User: The target is a cupin domain-containing protein from Tomitella.

Target sequence: MTDTSPAPAAIPPIALDTVDWIIVGSGVYLAPLHEIEEGAGTAFLRFDEGAVSHQHTHPAGEEMYVISGKLKVGDVTISAGDYLRTPPGVVHEARALTDAVTLIIVPEPLEFL

Starting nanobody, numbered sequentially: QVQLQESGGGLVQAGGSLRLSCVASGRSISKMLMVWFRQAPGKERKFVAAILLVVTDYAESVKGRFTISRDNAKNTVHLQMNSLKPEDTAVYYCHSLPLFSKPQYWGKGTQVTVSS

Predicted starting complex, target first:
């Protein structure tokens, strides 16, 4: 017996292995998850080994959780299971030391400061 | 709803230059990720360059030769292509992405042909 009834109005989970990756840089890919407002929200970021996320600033900072792989962000190395918050106004680059996947949260819109 | 219109393509000799434009309408692109892709016949669409705010990124094959820029007052993104090579021959597509949401928008493309 198959249940063809639609799920209730719950928001379906998003599985990492089902997302469509959008190229946003050389070896850098984005999968949007949730929009708070234009320019703010959550997404997965994926990096090919050696890829560099170019520097920019966030007025409210950026939070990053490493799902897999290893990255160097500024002077710190983070790996799967690690959480890092980049404070407002701090300019960092992230360099993937391996293939890597992260969750990012940008709580306030990117704006021209 | 964003509409994207590319222009500035054409036929050029190797070593020449072209300037592509992508004019957006429907809403401001100032907070969007704007990307140029290209597709040669029978090939997959490939990343060329991206701009978000003032931050730019380039495919290795075009670094030093291509420059992406934006003009928010005209709601336009440009791709300055210098030192063109026959392998740069492709249809060039403008693409916009509001970072944390769908949908994505694509232009119809502009042909660039570089003769040897």

All structures and effects here come from comparing predicted interfaces, and none is measured.

What happens with L53Y and D57L in the nanobody?

Model: The pair is predicted to be very harmful. In the starting design, our reference, CDR2's Leu53 rests against target Leu110 and Phe112, while Asp57 hydrogen-bonds to the target's Ser26 backbone and contacts His54. Leucine cannot make that bond, which may explain why no reliable pose emerges, though the tyrosine could also contribute.

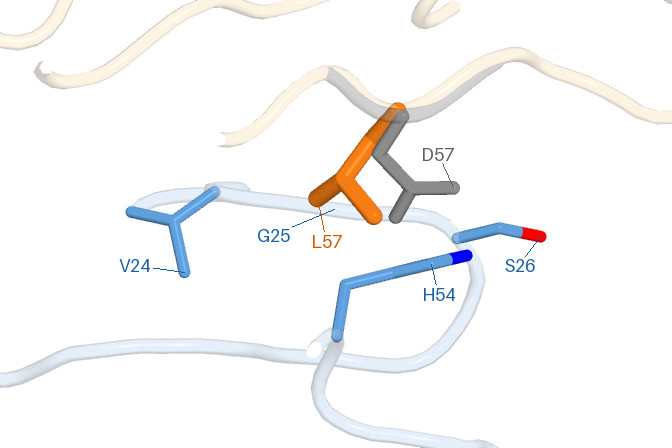
D57L overlaid on the reference pose near target Ser26 and His54, with the old side chain gray, the new orange and the target blue. Throughout, dashed lines are the polar contacts of just the one model drawn; the description keeps to bonds found in a majority of the models.

User: What about F100W?

Model: The calculation strongly disfavors it. Phe100 in CDR3 nestles against target Glu35, Val106 and the stretch from Gly39 to Ala43. With tryptophan the placement becomes uncertain, suggesting the larger ring doesn't fit.

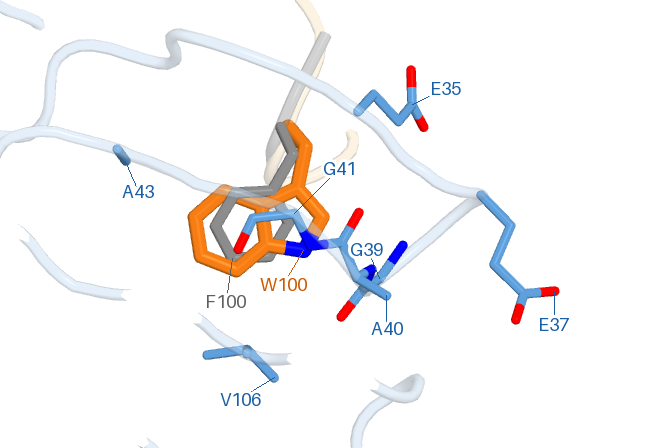
F100W beside target Glu35, Gly41 and Val106.

User: And L53V with D57A?

Model: This design comes out far behind, with no dependable pose. Valine shortens the side chain facing target Leu110 and Phe112, and alanine cannot hydrogen-bond to Ser26. Both designs lacking Asp57 fare poorly, but both also alter position 53.

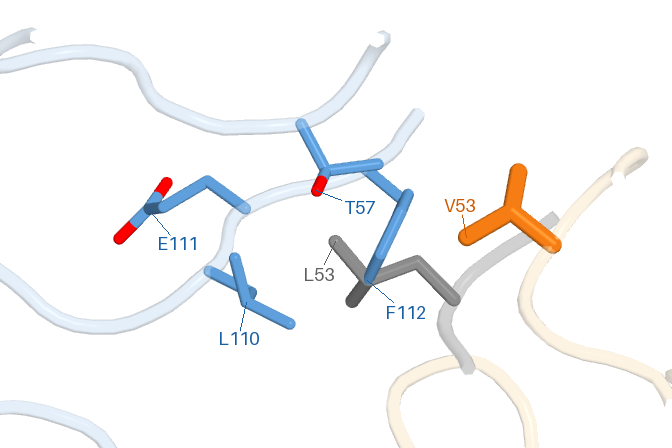
L53V near target Leu110 and Phe112.

User: How does A50W fare?

Model: The modelled interface deteriorates sharply. Ala50 in CDR2 only grazes target Val24. Tryptophan leaves the complex unresolved, perhaps because that gap is too narrow for it.

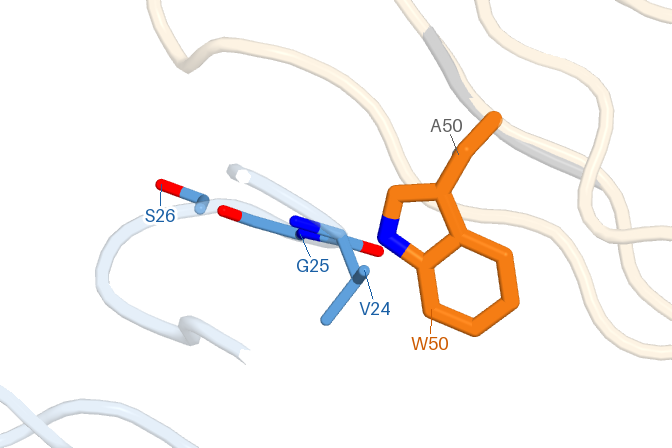
A50W overlaid on the reference pose beside target Val24, Gly25 and Ser26.

User: What do R27K and L33T do?

Model: These CDR1 substitutions are predicted to be harmful. Arg27 forms a salt bridge with target Glu38, which lysine hardly reaches despite its matching charge. The smaller, more polar Thr33 gives up Leu33's contact with target Val24, and Asp57 loses target His54. Either substitution could be responsible.

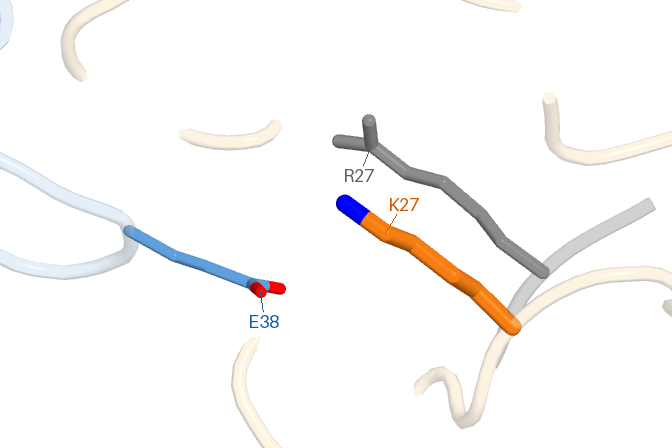
R27K and target Glu38.

User: Next, T56Q with F100M?

Model: They are heavily disfavored, and the model cannot settle on a pose. Thr56 in CDR2 merely brushes target His54, so I suspect the loss of Phe100: methionine is hydrophobic but offers no flat ring to lay against target Gly39 to Ala43. The pairing leaves that unproven.

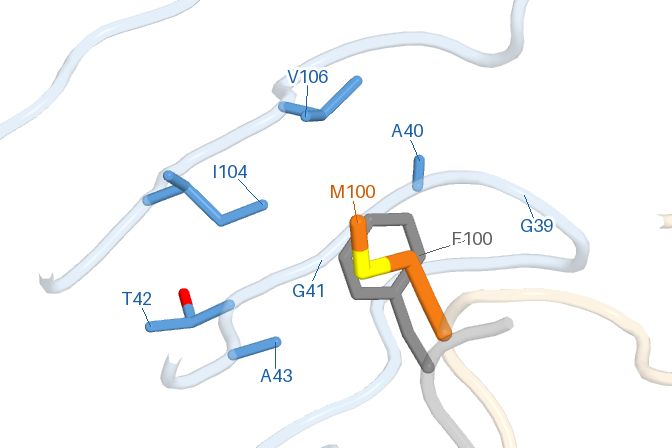
F100M near target Gly39 to Ala43, Ile104 and Val106.

User: Does S30G matter?

Model: It is predicted to be harmless, with no gain. Neither residue at this CDR1 position holds a steady contact. Leu53 slips off target Leu110 and Asp57 off His54 without evident cost. The reference keeps Ser30.

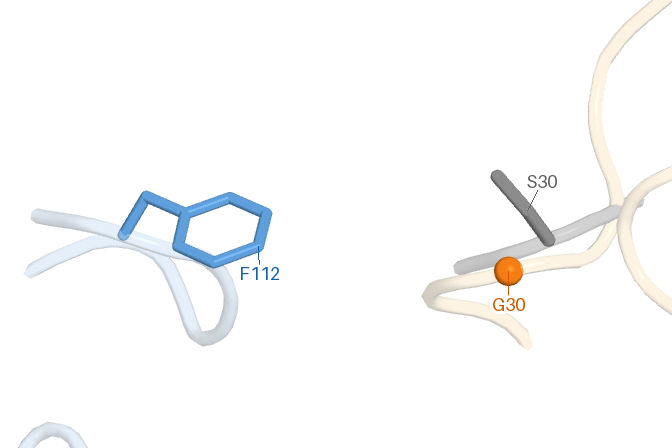
S30G with target Phe112.

User: How about L99F and F100Y?

Model: That design falls far behind in the prediction and has no trustworthy pose. Leu99 in CDR3 lightly touches target Leu30 and Pro32. Phenylalanine adds bulk there, while Tyr100 brings a hydroxyl to a largely nonpolar site, and either might disturb the loop.

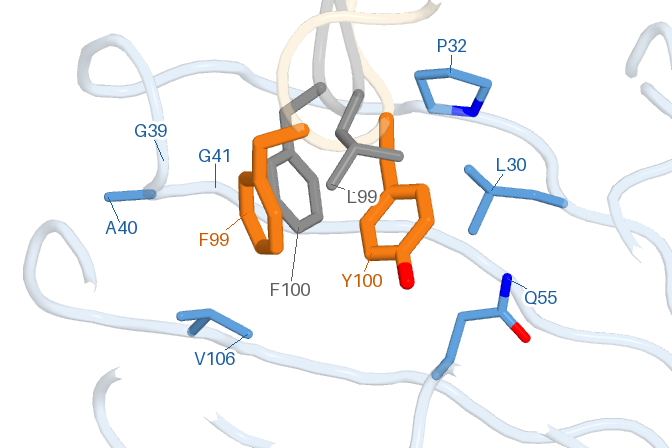
L99F and F100Y near target Leu30, Pro32, Gly41 and Val106.

User: And R27N with F100Y?

Model: The modelled interface deteriorates badly, again without a clear pose. Neutral asparagine cannot keep the salt bridge to target Glu38. Tyr100 is common to this design and the previous one, which casts suspicion on it without isolating it.

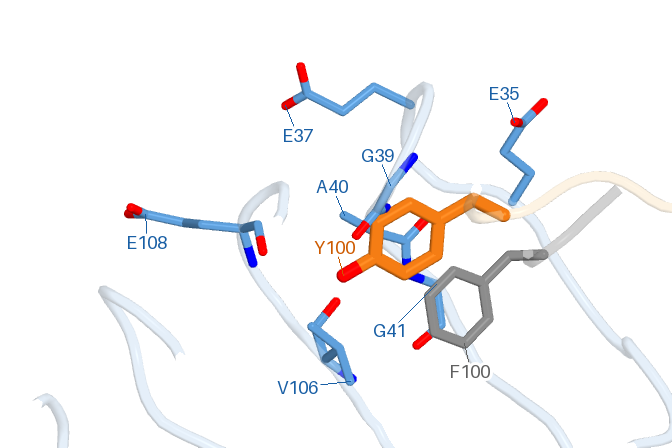
F100Y overlaid on the reference pose near target Glu35, Gly41 and Val106.

User: What comes of V54T and L97M?

Model: The pair comes out ahead and becomes the reference. Met97 in CDR3 lies against target Ile22, as leucine did. Position 54 in CDR2 has no steady contact before or after, though neighboring Val55 gains target Gln55. Flexible methionine may fit better, but the contacts don't establish which substitution helps.

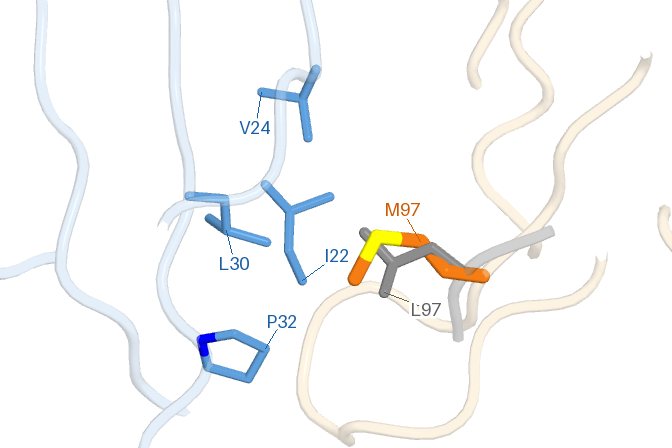
L97M beside target Ile22, Val24, Leu30 and Pro32.

User: What does F100S do to that reference?

Model: It is predicted to be severely harmful. Small, polar serine cannot cover the surface from target Gly39 to Ala43, and no convincing pose remains. With tryptophan also disfavored on its own, the site appears selective for size and shape.

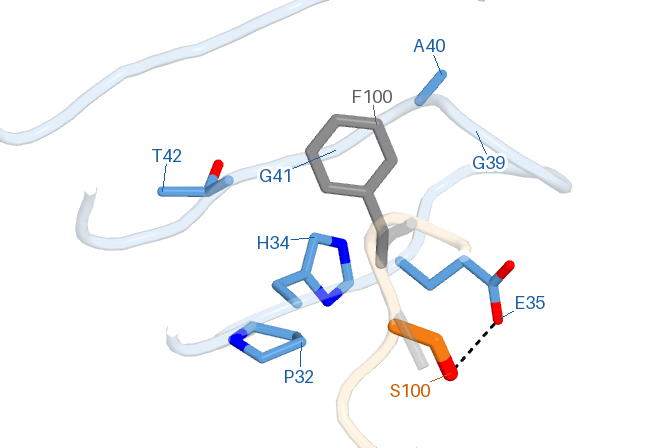
F100S near target Glu35 and Gly39 to Thr42.

User: And L53G?

Model: The modelled interface improves, making this the new reference. Leu53 had been resting on target Pro59 and Leu110, whereas glycine just skims Phe112. The nanobody's Lys31 and Leu52 now pack against Phe112, although Val55 loses target Gln55. Removing the side chain may let CDR2 settle differently. Leu53 therefore looks dispensable, which points further toward Asp57 in the earlier pairs.

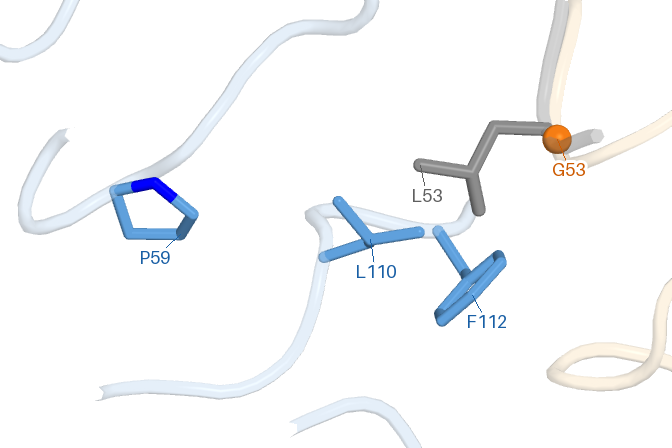
L53G near target Pro59, Leu110 and Phe112.

User: What about S30E?

Model: The calculation is essentially indifferent. Serine and glutamate both make only glancing contact with target Phe112, consistent with a peripheral position. Ser30 stays.

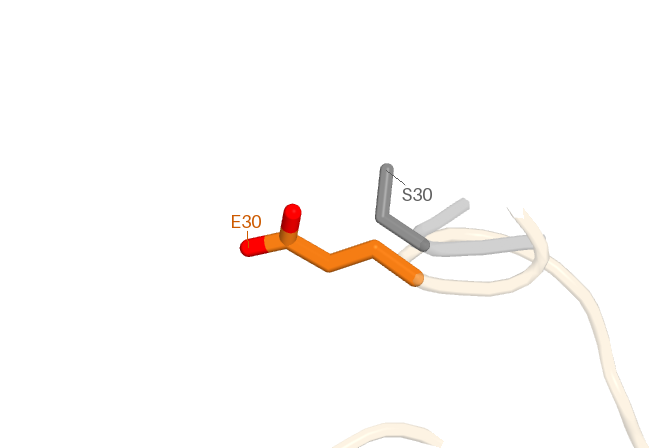
S30E, with no target residue close enough to draw.

User: How does K102G turn out?

Model: It comes out far behind, with the binding mode left uncertain. Lys102 in CDR3 scarcely meets target Pro32, so its contacts don't explain this. Glycine might make the loop carrying Phe100 too flexible.

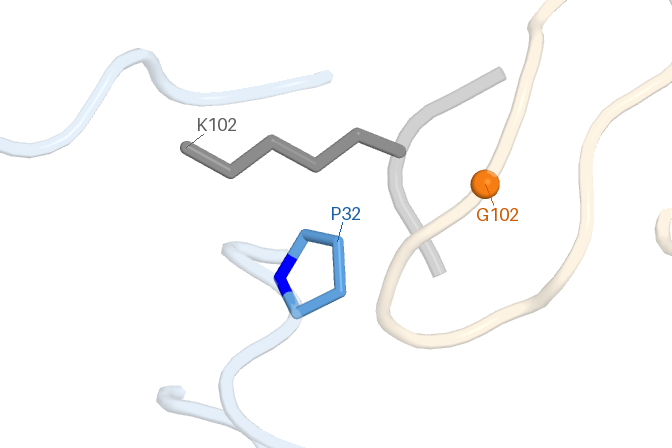
K102G overlaid on the reference pose near target Pro32.

User: And L52I with A59I?

Model: The calculation disfavors these CDR2 substitutions. Leu52 sits against target His56 and Phe112, but isoleucine only grazes Thr57. Position 59 stays in marginal contact with target Ser26. Val55 also loses target His54, and Leu99 loses target Leu30. Isoleucine's branching near the backbone may suit position 52 poorly, though A59I could share the blame.

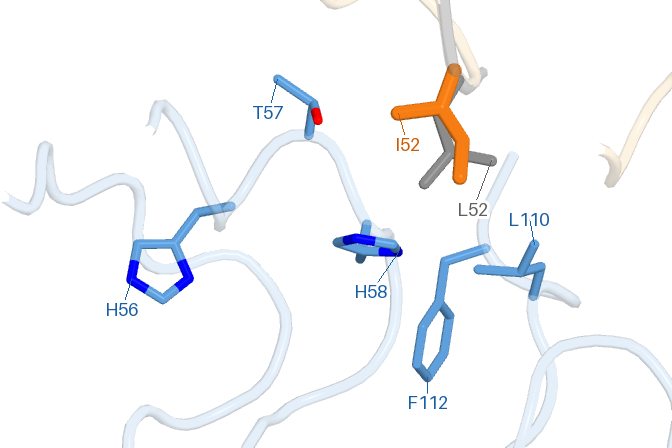
L52I near target His56, Thr57 and Phe112.

User: What is the effect of P98V?

Model: It is predicted to be helpful and is carried forward. Pro98 in CDR3 hardly touches target Glu35, while valine packs against Glu38. Thr54 gains a hydrogen bond to the target's Leu113 backbone, and Asp57 now packs against and hydrogen-bonds to target His54. Lys31 lets go of target Glu38, and Leu52 and Val55 of His56. Releasing proline's backbone constraint may allow this wider adjustment.

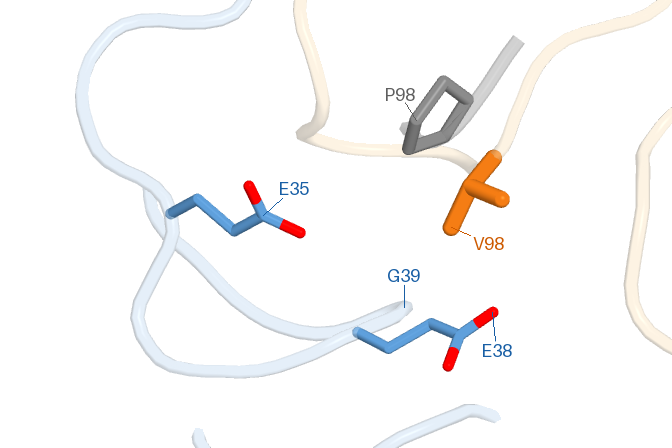
P98V beside target Glu35, Glu38 and Gly39.

User: Which design is best overall, and what does this target want?

Model: The best combines L53G, V54T, L97M and P98V. It has a confidently predicted interface and comes out far ahead of the start.

Its sequence: QVQLQESGGGLVQAGGSLRLSCVASGRSISKMLMVWFRQAPGKERKFVAAILGTVTDYAESVKGRFTISRDNAKNTVHLQMNSLKPEDTAVYYCHSMVLFSKPQYWGKGTQVTVSS

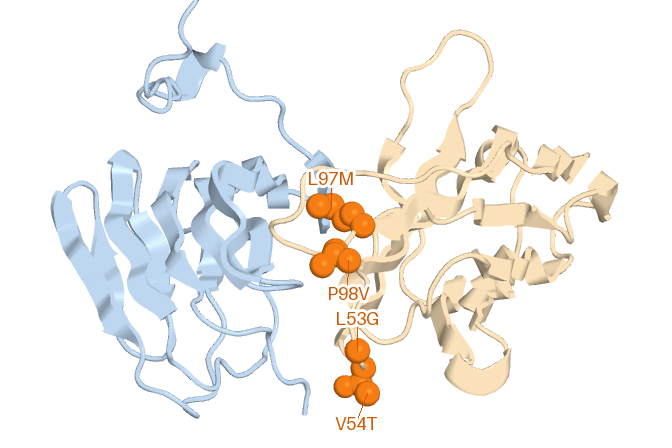
The final complex, with the target pale blue, the nanobody pale orange and the substituted side chains as orange spheres.

The predictions favor phenylalanine at nanobody position 100, against target Gly39 to Ala43, Ile104 and Val106. Hydrophobic side chains cover the target's Ile22 to Gly25 strand: Met97 on Ile22, framework Phe37 and Phe47 on Ile23, and Leu33 on Val24, though none was tested alone. Leu52 meets target Phe112 and Val98 meets Glu38, while position 53 does better with glycine than leucine.

Around this packing, the favored design pairs Arg27 with target Glu38, Ser101 with Glu35, Thr54 with the Leu113 backbone, and Asp57 with His54 and the Ser26 backbone. Position 30 tolerates both substitutions tried.

The predictions argue against replacing Phe100, putting tryptophan at 50 or putting glycine at 102. Less certainly, since the evidence comes from paired substitutions, they also favor keeping Arg27, Leu33, Leu52 and Asp57.